Student: What stands out in this site on erythromycin esterase from Nocardiaceae?

Tutor: A phenylalanine on a target strand, which the minibinder approaches with both of its strands and its helix. All structures and binding outcomes here are computed, and none has been measured.

Student: These are the sequences.

Target: MARPAPDRIARLLAIRAEMMADNLLAITARERHRGPTLVFAHNVHLQHTRPTGSDENWCSAGALVAAALGDRYLFLAADAAPHSAPGTLHHLLAQATTRRALFPAPALRAALRHTLEPTEPLVRGHIPLTLADLPGVDAVVFIADTDGKQHRYW

Starting binder: MLIFQLSRDLSLDELLDAIERLVRRARRQGRPAFSGVALDTDGRRFDVIDFDDPDSPVPSARRS

Backbone model:
Amino acid sequence: MARPAPDRIARLLAIRAEMMADNLLAITARERHRGPTLVFAHNVHLQHTRPTGSDENWCSAGALVAAALGDRYLFLAADAAPHSAPGTLHHLLAQATTRRALFPAPALRAALRHTLEPTEPLVRGHIPLTLADLPGVDAVVFIADTDGKQHRYW
Amino acid sequence: MLIFQLSRDLSLDELLDAIERLVRRARRQGRPAFSGVALDTDGRRFDVIDFDDPDSPVPSARRS
Repeated sequence: MARPAPDRIARLLAIRAEMMADNLLAITARERHRGPTLVFAHNVHLQHTRPTGSDENWCSAGALVAAALGDRYLFLAADAAPHSAPGTLHHLLAQATTRRALFPAPALRAALRHTLEPTEPLVRGHIPLTLADLPGVDAVVFIADTDGKQHRYW
Repeated sequence: MLIFQLSRDLSLDELLDAIERLVRRARRQGRPAFSGVALDTDGRRFDVIDFDDPDSPVPSARRS
């Protein structure tokens, strides 16, 4: 009998997510008196909900942390790909800015209720956000100028 | 995964500047270009995020 790969992979991902969540909660508890904690990691680790297209048993560290922290957890999903094809979410976001912009997720969901084409990944490992992902996101931070030519930091 | 402590006085512009720098750094390194940001806000919400405005179209989220 072949290995039960789907069940094993799901179990390993759940253990990884639990370890990440435990670490983040410990850090935030230890450092809370100094100010808020910023975590920069791949969106799929920090979303409140399972990403579109992921394994049905997948659980993110973000979902676990959000369950523990409630309103203290704010997830801003960063994304880019300003040259995406017309009809994609990222093409529409690029119409709003030449540098960067913040889009509250409820506003995006209300304004963009139609089907959009999938955005092509910008690089290997990029999982572009979709409208279906937005229930797990508080806001999208779209970075249109990833070259850094028109920003105040070097 | 990168983890930073922020000032309690951090403005939205300063937060967006930090995210912008991190995304550009990831892009230069050839990593997945896009990483989310999560905060323990201690119940604070940023003044420029209007989650409840139904008349706020995507382009009107012009605050940076």

So that residue is the target's F40. Taking the start as the reference, would the binder mutant A33P outcompete it?

Tutor: No, it is predicted to lose. A33 has no steady contact, and proline only grazes the target's L122 and V123. Meanwhile, binder L6 loses its hold on target P36, which may be the cost.

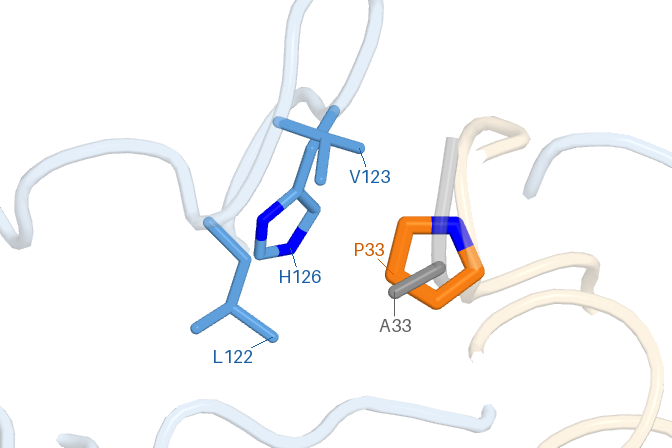
A33P near L122, V123 and H126, with the old side chain gray, the new one orange and target residues blue. These views use one predicted model apiece and draw its polar contacts as dashes; only those that persist from model to model count as bonds in the text.

Student: Give me a call on E14D/V23A/S56T: keep, cut or indifferent?

Tutor: Cut; predicted binding worsens greatly, with no reliable pose. Of these, only the helix residue V23 has steady contacts, against the target's F40 and I143. Alanine may leave a gap there.

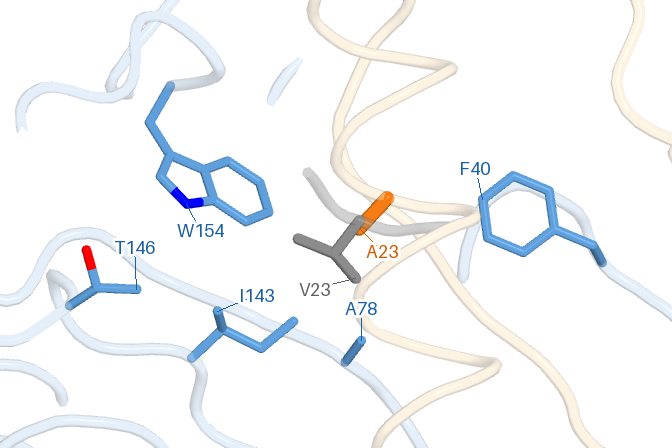
V23A near target F40, A78 and I143.

Student: Does the binder bind better with L6A?

Tutor: No, it is modelled as worse, and its placement becomes uncertain. L6, just past the first strand, lies against the target's P36 and L38. Alanine can still make backbone hydrogen bonds, so the missing bulk probably matters.

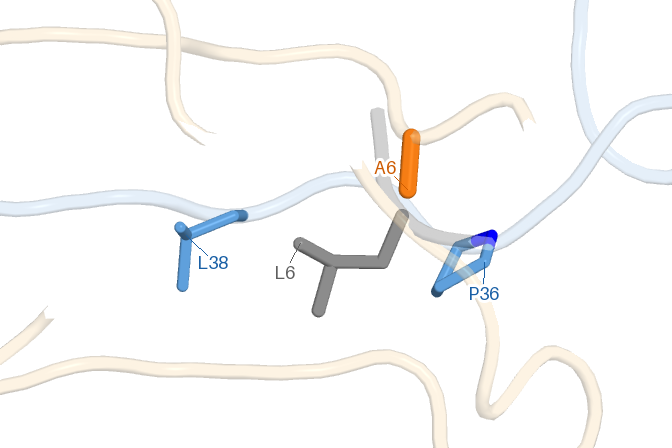
L6A beside target P36 and L38.

Student: Would L6Y/V23M/R31I beat the reference?

Tutor: No, it is expected to lose. Y6 keeps leucine's contacts, M23 adds the target's A78 and D79, and position 31 makes no steady contact either way. The contacts don't explain the loss.

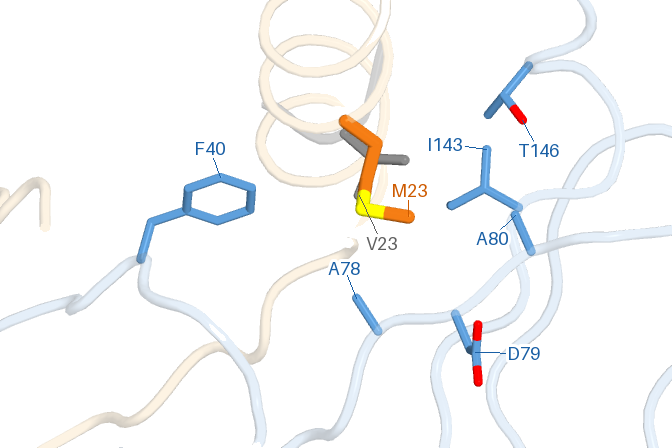
V23M near target F40, A78, D79 and I143.

Student: Keep or cut S7V/R8K/F34Y?

Tutor: Cut; computed binding worsens and the pose is unclear. In the reference, S7 skims target P36, R8 hydrogen-bonds to the backbone of target R32 and H33, and F34 rests on target D79, A80, L122 and H126. Lysine's shorter reach or tyrosine's hydroxyl could be responsible.

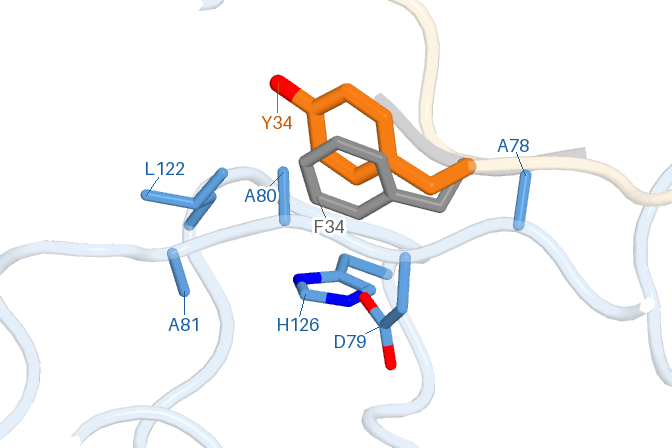
F34Y near target D79, A80, L122 and H126.

Student: Is binding better with L6P/E20L/R45H?

Tutor: No, it is predicted to be far worse, without a dependable pose. Proline lacks the backbone NH for hydrogen bonding at target P36. E20L removes salt bridges to the target's R99 and R100, and R45H likely removes the one to its D71. Any could contribute.

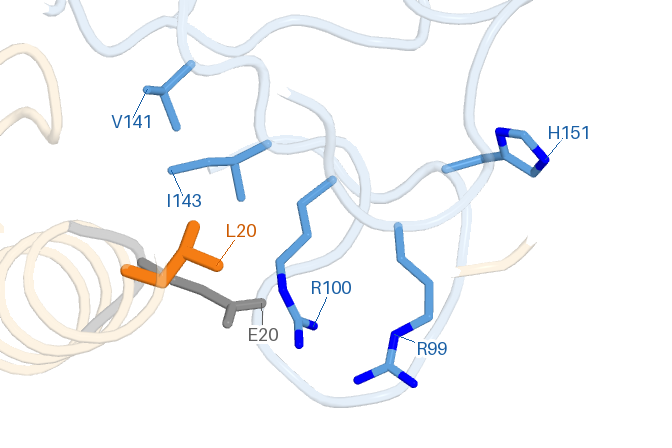
E20L near target R99, R100 and I143.

Student: Would Q5Y/D17S/R24N outcompete the reference?

Tutor: No, it is predicted to lose heavily, and no pose is trustworthy. Q5, on the first strand, hydrogen-bonds to the target's G35 and T37. On the helix, D17 pairs with target R99 and R100, and R24 with target D145. Neutral replacements cannot form those salt bridges.

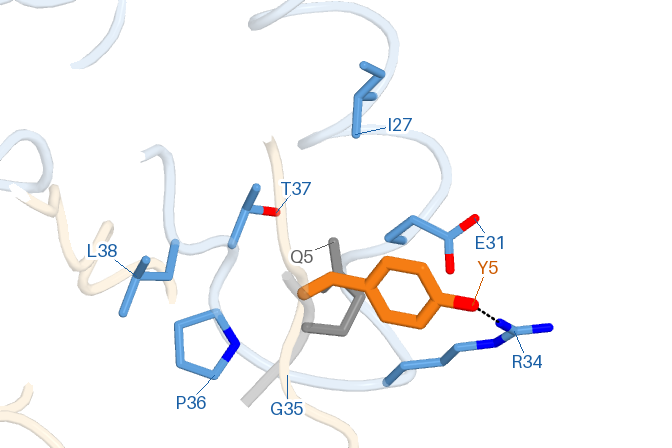
Q5Y near target E31, G35 and T37.

Student: Your call on S7K/R8Y/E20L?

Tutor: Cut; expected binding falls sharply, with no convincing placement. Arginine 8's hydrogen bonds to the target backbone are at risk, and the acid facing target R99 and R100 disappears again. That makes E20L suspect, though it never appears alone.

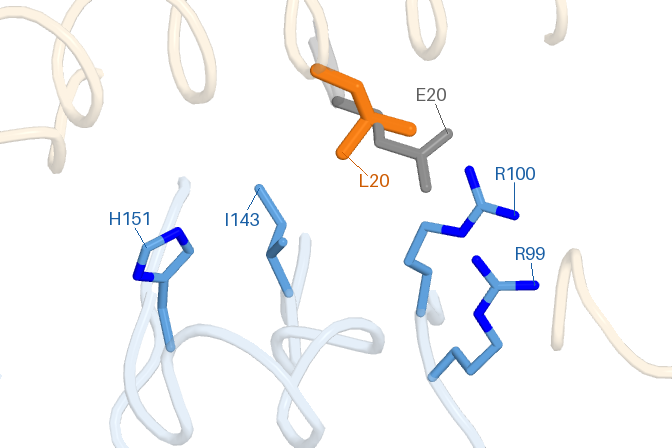
E20L facing target R99 and R100.

Student: Does V23F/F34D/R63L bind better?

Tutor: Yes, better in the model, so it becomes the reference. F23 trades the target's F40 for A80 and T146 while keeping I143. D34 replaces aromatic packing with hydrogen bonds to target H42, N43 and I127, suggesting that this loop suits a small polar residue. Position 63 has no steady contact yet. The credit can't be divided.

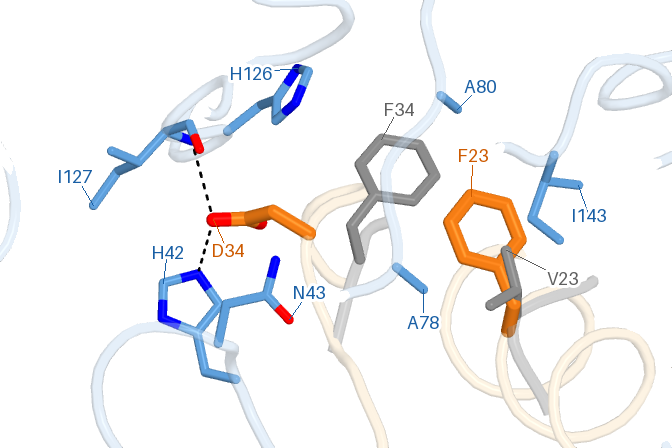
F34D and V23F near target H42, N43, A80, I127 and I143.

Student: Would D40L outcompete this reference?

Tutor: Yes, it is predicted to win, and it carries forward. Binder D40, on the second strand, touches the target's T28 and L69 and forms a salt bridge with its R72. Leucine gives up the bridge, keeps the backbone pairing with target T37, and adds target L24, V65 and Y73 as the pose shifts. This largely nonpolar pocket apparently prefers a hydrophobic occupant to a charge.

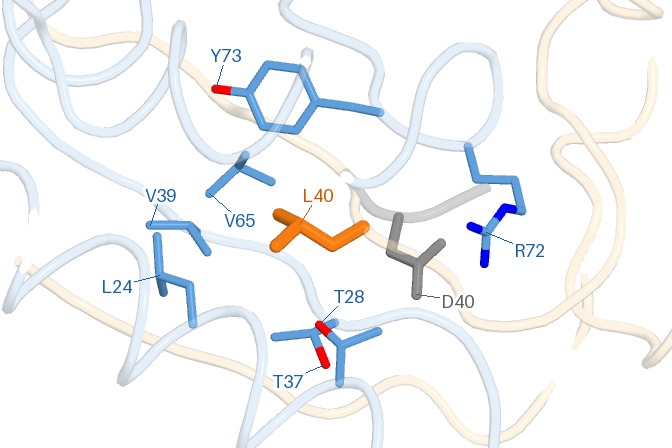
D40L among target L24, T28, V65, R72 and Y73.

Student: Keep or cut R27I/D42N?

Tutor: Keep; computed binding improves, giving a new reference. On the helix, R27 only brushes target L122, whereas isoleucine settles against target G148 and K149. In the loop, N42 keeps aspartate's contact with target R32 and adds a hydrogen bond to its backbone. Either might help.

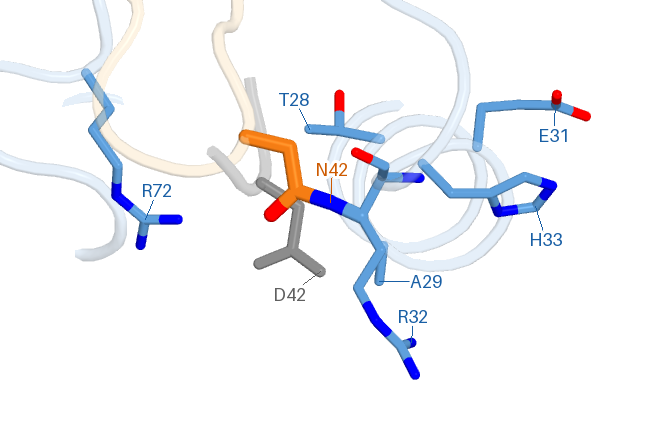
D42N near target T28, A29 and R32.

Student: Is binding better with E20D/Q29E/V37A?

Tutor: No, it is predicted to be about the same, so the reference stays. D20 keeps the salt bridge to target R100 but loses R99, and position 29 gives up a faint contact with target Q150. A37 stops touching target L38 and F40 but retains its backbone bond to L76. New loop contacts may compensate.

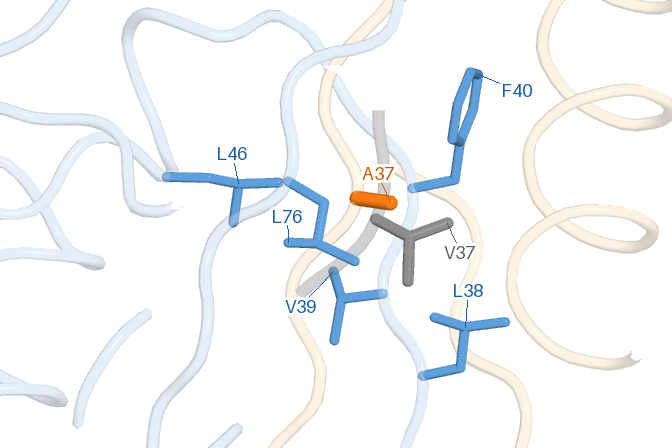
V37A near target L38, F40 and L76.

Student: Would Q29S/S35K/F46L beat the reference?

Tutor: Plausibly not; the predictions look evenly matched. K35 exchanges serine's hydrogen bond to target H42 for packing along F40, A41 and H42. L46 loses phenylalanine's contact with target R72, and position 29 stays marginal. Gains and losses may cancel.

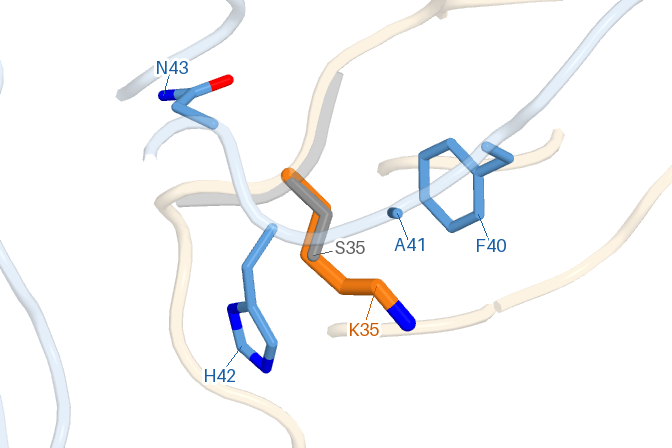
S35K beside target F40, A41 and H42.

Student: What is the call on F4Y/A38D/S60N?

Tutor: Cut; modelled binding worsens greatly. Y4 preserves the contacts with target L38, and position 60 loses only faint ones. Binder A38 sits against the target's L46 and Y73. Aspartate there gains a hydrogen bond to Y73, but burying a charge probably costs more.

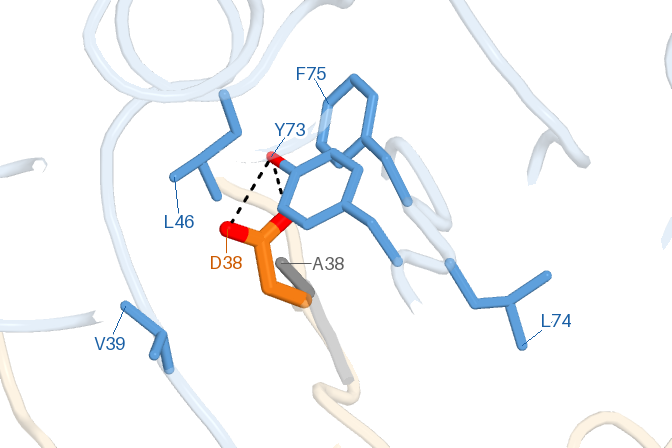
A38D near target V39, L46 and Y73.

Student: Does E20R/F23R/L39K bind better?

Tutor: No, it is predicted to be worse. R20 replaces salt bridges with a like charge near target R100. R23 loses the ring's contacts with target A78, D79 and A80. K39 keeps the strand pairing but brings a charge to target L38 and L74. Each is a plausible liability.

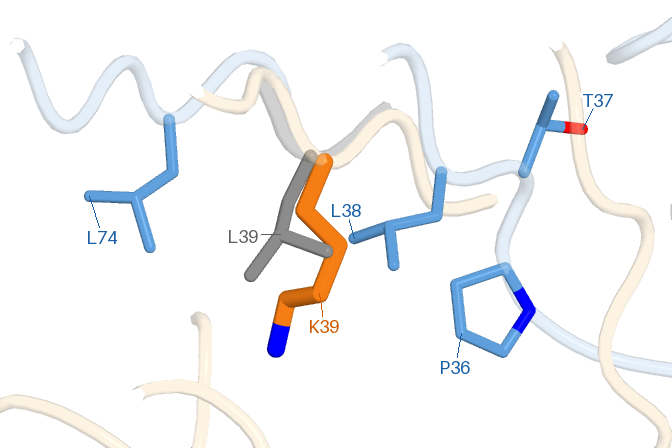
L39K near target P36, L38 and L74.

Student: Would L2Q/A33P/S35Y outcompete the reference?

Tutor: Yes, it is expected to win and takes over as the reference. Q2 loses side-chain contact with target F40 but keeps the backbone bond. Y35 gives up serine's hydrogen bond and lies across target F40, A41 and H42. P33 adds target L122 and H126 to the existing G148 contact. A33P alone hurts the starting design, so either its new surroundings suit it or its companions outweigh it.

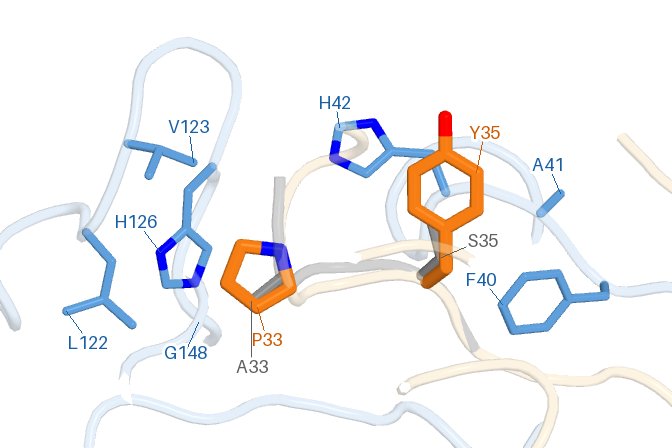
A33P and S35Y near target F40, A41, H42, L122 and H126.

Student: Keep, cut or indifferent on D9E?

Tutor: Indifferent; predicted binding is flat, and D9 stays. Either acid only skims target P36, so the extra length seems to find little use.

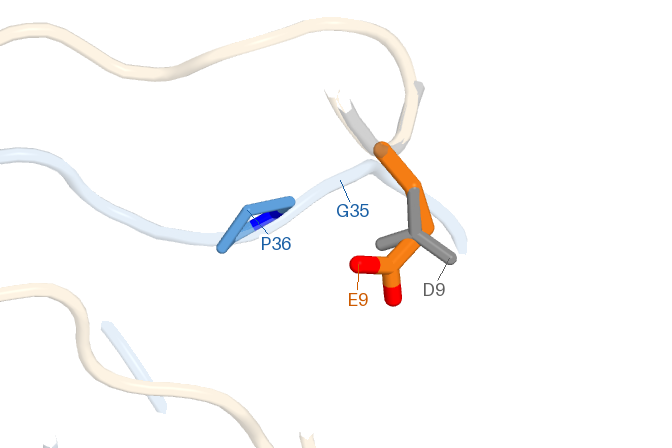
D9E near target G35 and P36.

Student: Is binding better with F51K?

Tutor: No, about the same by prediction, so F51 stays. This loop ring rests on the target's L102, P104 and A139, while lysine makes no steady contact. That patch appears dispensable.

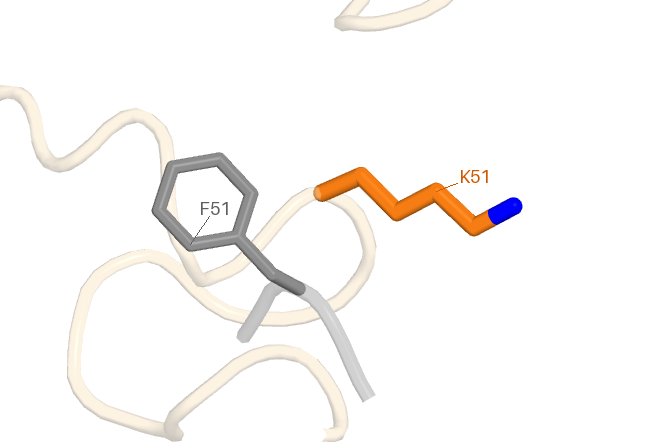
F51K, with the old binder laid onto the new pose and no target residue close enough to draw.

Student: Would D34F/Y35P/N42D outcompete the reference?

Tutor: No, it is predicted to lose by a wide margin. F34 returns to the target's D79 and A80, abandoning hydrogen bonds to H42, N43 and I127. P35 loses target F40 and only grazes A41 and H42. D42 loses the hydrogen bonds that N42 now makes to the backbone of target T28 and A29. All three may contribute.

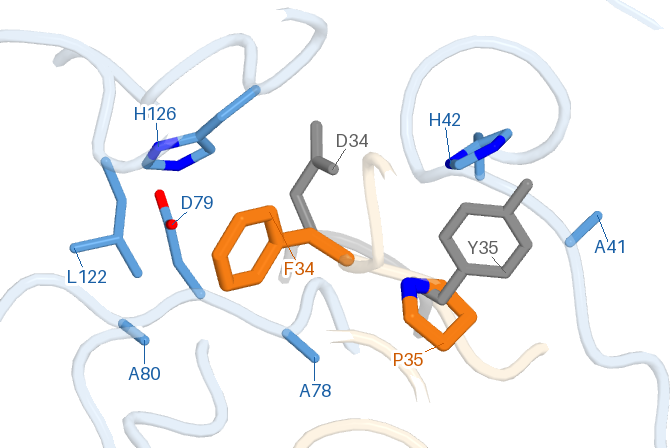
D34F and Y35P near target A41, H42, D79, A80 and H126.

Student: Which design comes out best overall?

Tutor: The one carrying L2Q/V23F/R27I/A33P/F34D/S35Y/D40L/D42N/R63L. It is predicted to bind far better than the start, with a confidently modelled interface.

Final binder: MQIFQLSRDLSLDELLDAIERLFRRAIRQGRPPDYGVALLTNGRRFDVIDFDDPDSPVPSARLS

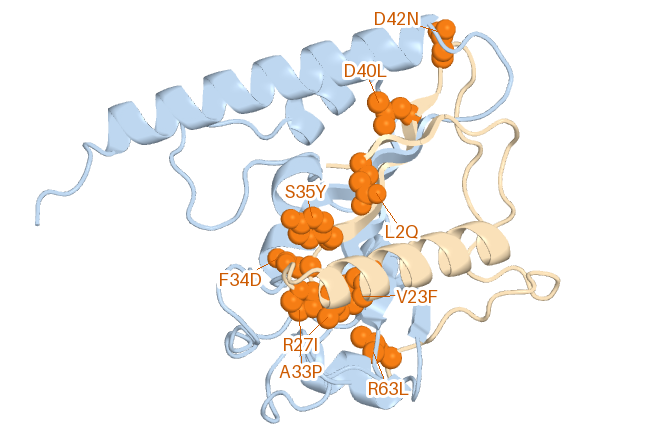
The final complex, with the target pale blue, the binder pale orange and side chains that differ from the start as orange spheres.

Student: What does this target want from a binder?

Tutor: The predictions favor backbone pairing, with binder positions 2 to 6 along target residues 35 to 40, and the second strand between target residues 37 to 41 and 72 to 76. They favor nonpolar side chains along it: leucine at binder 6 and 39, alanine at 38, and especially leucine at 40, in the pocket formed by target L24, T28, V65, L69 and Y73. That is the only improvement traced to a single change.

Changes made in groups suggest the rest. The binder's helix suits acids at 17 and 20 facing target R99 and R100, arginine at 24 facing target D145, an aromatic at 23 and isoleucine at 27. Nearby, the models favor aspartate at 34 for hydrogen bonds around target H42 and N43, tyrosine at 35 over target F40, and asparagine at 42. Binder positions 9 and 51 look tolerant.

The predictions argue against shrinking binder L6, placing proline at 6 or 35, removing or reversing the charge at 20, and putting charges at 38, 39 or 40.